# Substitutions in a nanobody against an Ig-like domain-containing protein

The target was an Ig-like domain-containing protein from Alphaproteobacteria.

Target sequence: MRNSLVFLAPLALAACADDPGESGDAAASVAQSSPASQVSDPQVNRWFYKRATQTVLFGPANSEGIVSLSCNLSLDEDDAMVAFQWLSAAQEGAEETVTVASGDRSVEFAVTGTASALGPDAIWNGEIAANDPAIAFLAAASEPLTFTLGNESVTTPADEAIDRVVTACN

Starting nanobody, numbered sequentially along the chain: EVQLVESGGGLVQPGGSLRLSCVGSGRFLDFRLLGWYRQAPGQEPEFLARISIKGRTEYADSVKGRFTISRDLAKSTVYLQMDYLKPEDTAVYYCNAQFRGFPGHAWGQGTQVTVSS

Structure prediction before any mutation:
């Protein structure tokens, strides 16, 4: 349980919605602020929106998240893709299906075990066309979302930030 | 793992120029996009420029015409040429690489650029 030492999460999280120097070199901004809401509850999982990288992630504050959605723009390709990631150990190249249920409806999309820059283990990565009906379902959800991958599941509230990320891709 | 190291920041007078460099290591060449962002104290980070593997570029309106992104893939390096610098360009400048894998973005530690008369 080597959380703090390999905690490069601040850099990745800063890239997603906040600045990379949120905790680092902004001594002046840190000296003035004492808003309790920023780090007040790291144990409660929630959706965090990262505007700089058009990413929303669900998990503890200041973490890489448990699941995430990003708008992956590519200047070399015509299609915008939504990248879905589930931070759980995978074998590289393994193929699985994620099911997302909300209310009486559900959608599915494929994920693949994909190399991780943070360590030796692969994680689950899916790339879904931004105009795919599964993406529209996620963006429009108003009931809690349950993500299922094999024997694992994660339940989240609905959150408008998901729609913000999807809208950035369209 | 990918590591990014920025250099080339410093103090410059208004109207001056700087060239920032960012050297990548590890699986750096697996990037989809390379880019530059900046953050001034008390501000949210601002996108400046990005470049693809094929060399296609995009710029924020605030810097278009003054800043130029380029890269040298043989040296695993991305550059930001900054011309006609203004006091409002004062910030910490960050190199960014976007990947398909996890994490989706890698960041450098940042380099300070200060534009003052």

All structures and binding outcomes here were computed from models of the complex, and none was measured.

## Round 1: K54→T

K54→T, in CDR2, left predicted binding about the same, and the starting design remained the baseline. Lysine had rested against target D76 and hydrogen-bonded to it through the backbone. Threonine also touched and hydrogen-bonded to D76 as the binder repositioned, so the positive charge appeared dispensable.

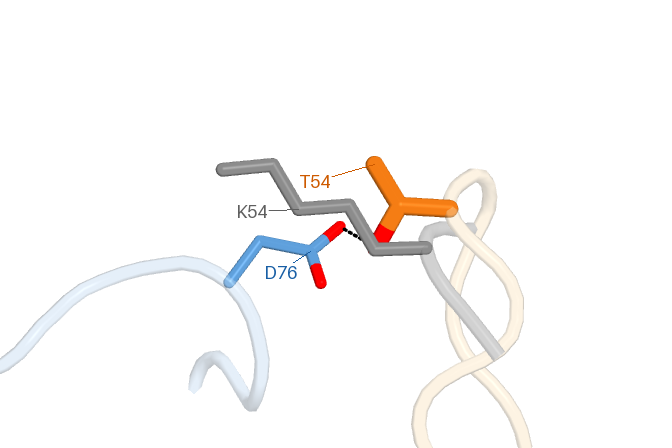
K54→T beside target D76, with the old side chain gray, the new one orange and target residues blue. Here and below, any dashes link polar atoms that lie close in one sampled model; the text goes by what most predictions agree on, which may be fewer bonds.

## Round 2: N96→I/F102→L

The CDR3 pair N96→I/F102→L was strongly disfavored by the calculation. N96 had made no lasting target contact, whereas F102 had lain against target E64, Q85, L87 and I123, with backbone hydrogen bonds to S116 and A117. The variant could not be placed reliably, and either substitution could have been responsible.

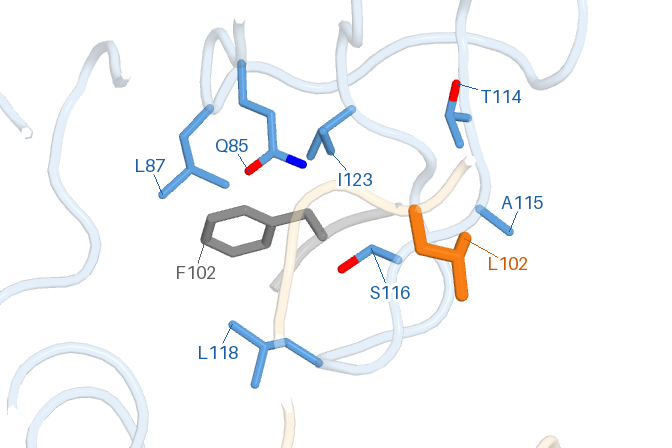
F102→L, overlaid on the earlier pose, with target Q85, L87, S116 and I123.

## Round 3: G101→F/H105→F

With G101→F/H105→F, also in CDR3, the design was far less likely to bind, by the model. The G101 backbone had hydrogen-bonded to target Q85, and H105 had leaned on target T53. No dependable complex emerged. Replacing glycine with a large ring may have crowded the loop, but this round could not separate the substitutions.

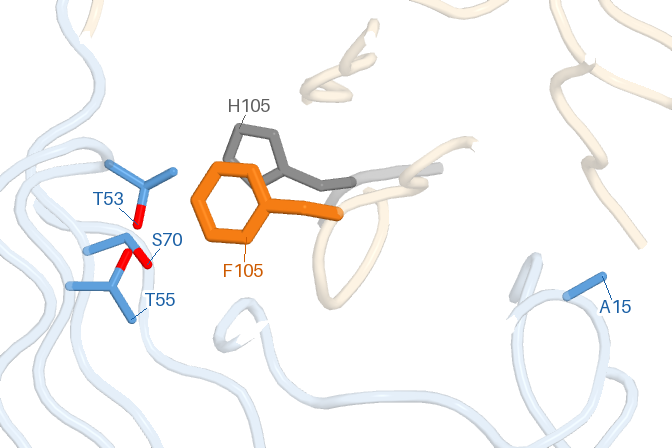
H105→F with target A15, T53, T55 and S70.

## Round 4: G104→A

G104→A was predicted to boost binding and became the baseline. This CDR3 glycine had only grazed target Q85, and alanine made no persistent contact in the adjusted complex. Contacts therefore did not explain the gain, although a methyl group may have restricted the loop to a more suitable shape.

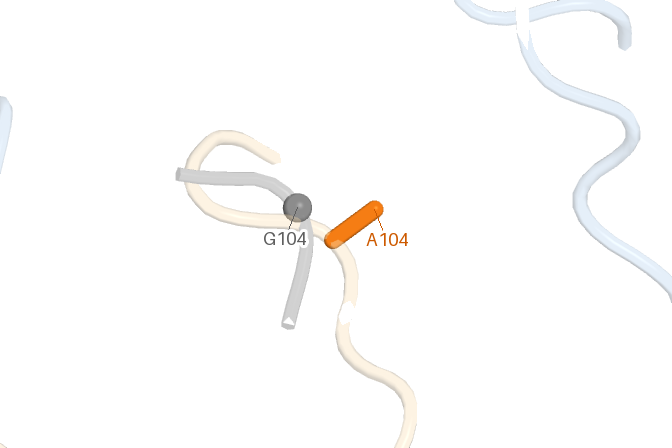
G104→A, with no target residue close enough to be drawn.

## Round 5: Q98→S/P103→Y

The modelled interface deteriorated with Q98→S/P103→Y in CDR3. Serine lost the glutamine's packing and hydrogen bond with target N72. Tyrosine reached target S70, where proline had merely brushed A117. As the binder moved, F102 exchanged target Q85, L87 and I123 for T114 and A115, and the G101 backbone bonded to target N125. The new contacts apparently did not repay the losses.

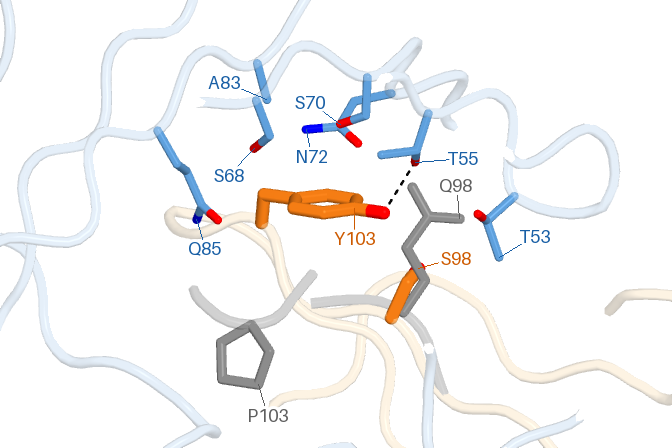
Q98→S/P103→Y near target S70, N72 and Q85, with the old binder overlaid on the new pose.

## Round 6: S52→R

S52→R, in CDR2, was predicted to bind much worse. Serine had hydrogen-bonded to target D76, while the arginine variant had no trustworthy binding geometry. Arginine can pair with aspartate, but it was probably too long for a site suited to a small hydroxyl.

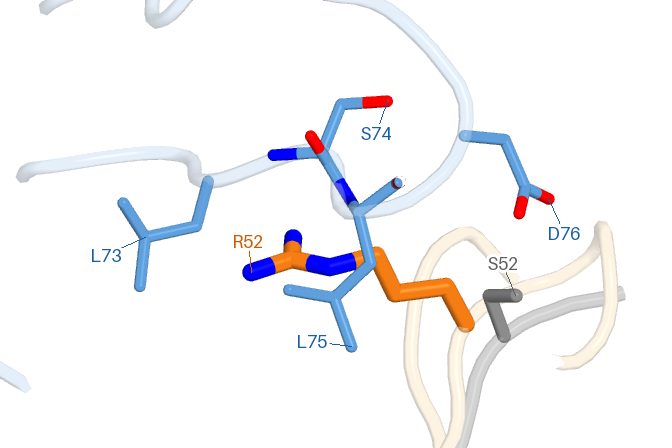
S52→R, overlaid on the earlier pose, with target L73, S74, L75 and D76.

## Round 7: T57→I/G101→S

The calculation disfavored T57→I/G101→S. In CDR2, position 57 stayed at the fringe of target L75. In CDR3, glycine had skimmed target Q85, N125 and E127, whereas serine skimmed Q85 and T114 through A117 in a displaced complex. Even a small side chain may have disturbed this loop, though T57→I could have contributed.

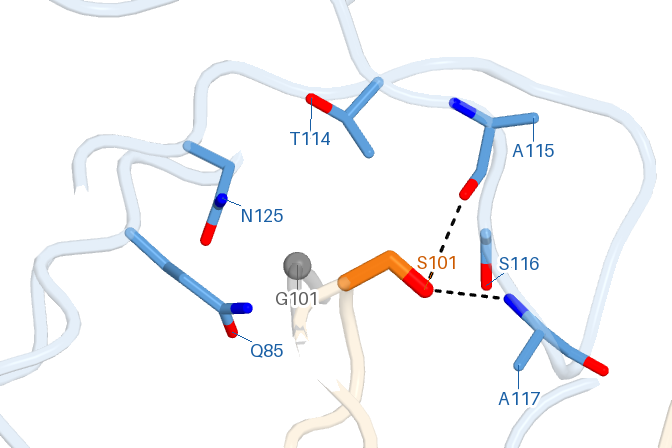
G101→S near target Q85, A115, S116 and N125, with the old binder overlaid on the new pose.

## Round 8: H105→S

H105→S was predicted to diminish binding sharply. The CDR3 histidine had rested on T53 in a target helix, and with serine the model found no convincing placement. Serine was probably too small to cover that surface.

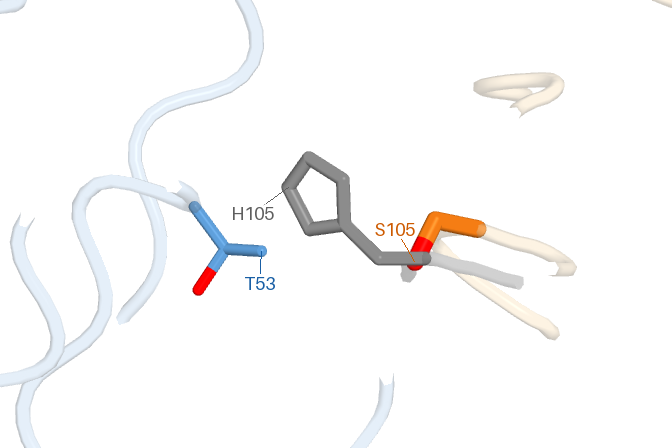
H105→S beside target T53.

## Round 9: F102→E/P103→A

The modelled interface improved greatly with F102→E/P103→A, which joined G104→A in the baseline. Glutamate gave up phenylalanine's contacts with target E64, Q85, L87, L118 and I123, instead lying against S116 and hydrogen-bonding to the A117 backbone. Alanine settled onto target strand residues S68 and A83, whereas proline had scarcely reached A117.

The binder also reseated. R32 left target N72 and formed a salt bridge with E127, Y37 met target T53, S52 met target L75, and P45 left target A52. Smaller or more polar side chains may have let CDR3 fit differently, but neither substitution could be credited alone.

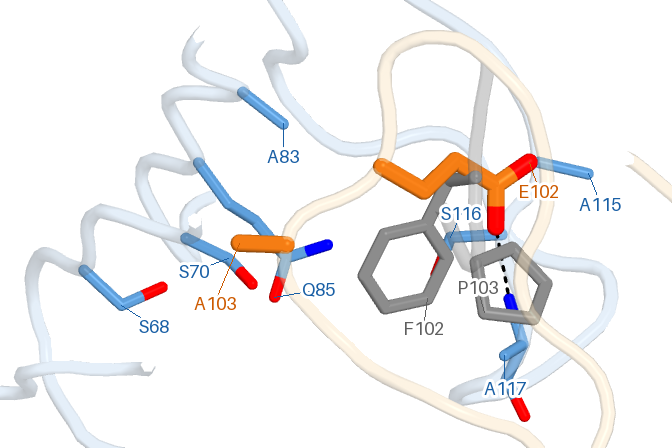
F102→E/P103→A with target S68, A83, S116 and A117.

## Round 10: K54→Y

K54→Y made the design much less likely to bind, by the model. Lysine had still been touching target D76 and bonding to it through the backbone, but the tyrosine variant had no reliable placement. Since threonine had been tolerated earlier, the rigid, bulky ring was a likelier cause than the lost charge.

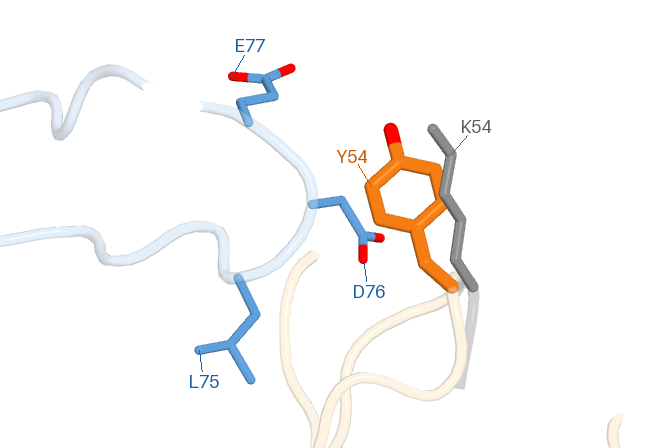
K54→Y, overlaid on the earlier pose, with target L75, D76 and E77.

## Round 11: S52→Y

S52→Y was heavily disfavored by the calculation. Serine had nestled against target L75 while hydrogen-bonding to D76, and tyrosine left the arrangement of the complex uncertain. Together with the arginine result, this suggested too little room for a large side chain, even one carrying a hydroxyl.

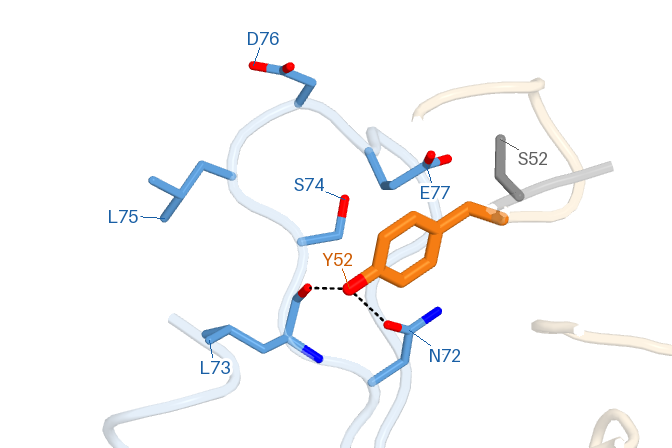
S52→Y with target residues N72 through E77.

## Round 12: R27→M/I53→V

R27→M/I53→V was predicted to bind far worse. In CDR1, methionine grazed target S116 and A117 as arginine had. In CDR2, valine gained a backbone hydrogen bond to target D76, which isoleucine had only brushed. The binder moved, and the F99 backbone lost its bond to target N72. These modest changes did not account for so large a decline.

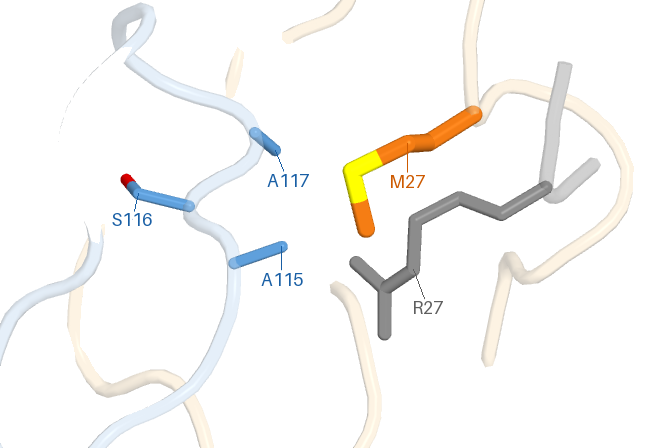
R27→M with target A115, S116 and A117.

## Round 13: H105→F

H105→F alone made little difference to predicted binding and was not kept. Phenylalanine covered target T53 as histidine had. With some repositioning, a G101 backbone hydrogen bond to target N72 replaced those from Q98 and F99. Either ring seemed adequate, which pointed to G101→F as the problem in round 3, although the baseline had since changed.

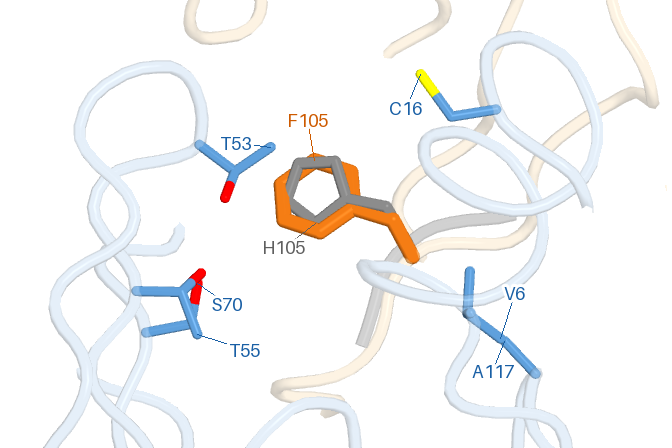
H105→F with target T53, T55, S70 and A117.

## Round 14: R27→K

The modelled interface was about as good with R27→K, so the baseline stood. Lysine kept the positive charge and the glancing contact with target S116 and A117, also brushing A115. Hydrogen bonding to target N72 again passed from Q98 and F99 to G101, apparently an even trade.

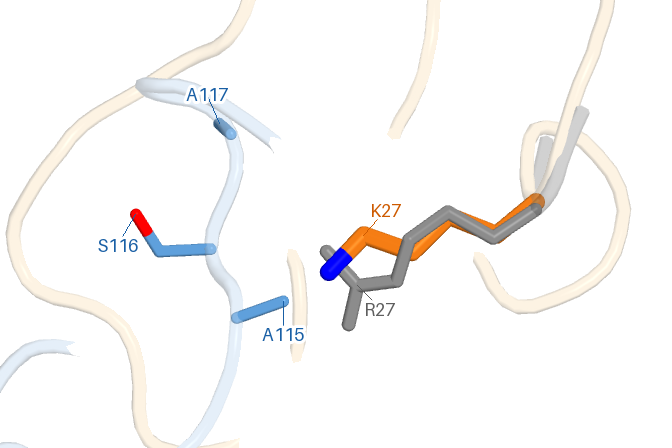
R27→K with target A115, S116 and A117.

## Round 15: R27→I/G101→V

R27→I/G101→V was predicted to diminish binding severely, and no credible complex was obtained. R27 had lightly touched target S116 and A117, while G101 had lain close to target N72, A83, F84 and N125 through E127. Branched valine may not have fitted there. However, both variants with a hydrophobic residue at position 27 had fared badly, so the cause remained unresolved.

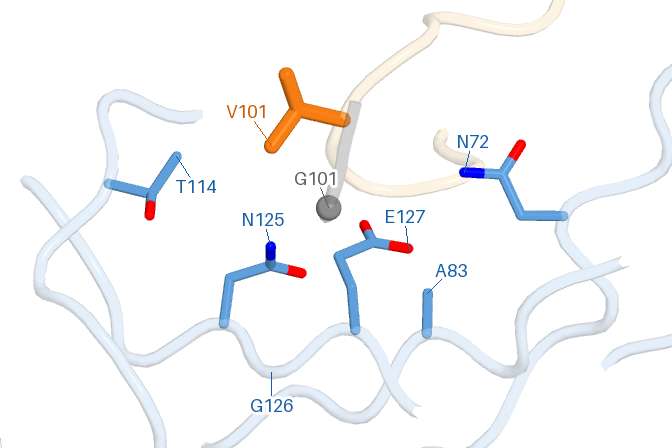
G101→V with target N72, A83, N125, G126 and E127.

## Round 16: R32→L

R32→L, in CDR1, was favored by the calculation and became the baseline. Arginine had touched target S74 and formed a salt bridge with E127. Leucine gave up the bridge but lay against both N72 and S74. As the binder adjusted, R27 packed against target S116 and bonded to its backbone, and the G101 backbone bonded to target N72. Q98 lost target N72, and S52 lost target L75. A compact side chain may have fitted better, while R100 still paired with target E127.

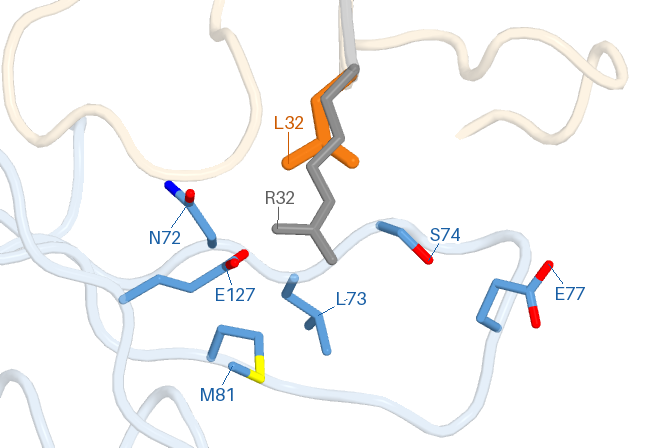
R32→L with target N72, S74, M81 and E127.

## What the predictions favor

The best design carried R32→L/F102→E/P103→A/G104→A. It was predicted to bind far better than the start, with a confidently modelled interface.

Final sequence: EVQLVESGGGLVQPGGSLRLSCVGSGRFLDFLLLGWYRQAPGQEPEFLARISIKGRTEYADSVKGRFTISRDLAKSTVYLQMDYLKPEDTAVYYCNAQFRGEAAHAWGQGTQVTVSS

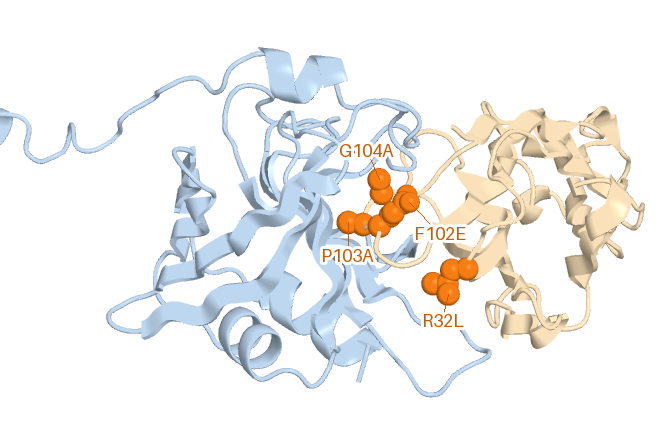
The final complex, with the target pale blue, the binder pale orange and the changed side chains as orange spheres.

In the final model, binder L33, R50 and R56 surrounded target L75, while S52 and K54 hydrogen-bonded to target D76. Framework residues Y37, Q39, P45, Y94 and W107 together engaged target S33 through A36, A52 and T53. These framework positions were never varied.

Around target D76, the predictions favored a small hydrogen-bonding residue at binder position 52 and accepted lysine or threonine at 54. Against target N72 and S74, they preferred leucine to arginine at 32. In CDR3, they favored glutamate at 102 together with alanine at 103, facing the target's S116 loop and its S68 and A83 strands. Alanine at 104, which ultimately touched target L118, was also favored, as was a ring at 105 over target T53.

The predictions argued against large side chains at binder position 52, tyrosine at 54 and serine at 105. They also supported keeping glycine at 101 and a positive residue at 27, though less firmly, because every unfavorable substitution at those positions came paired with another.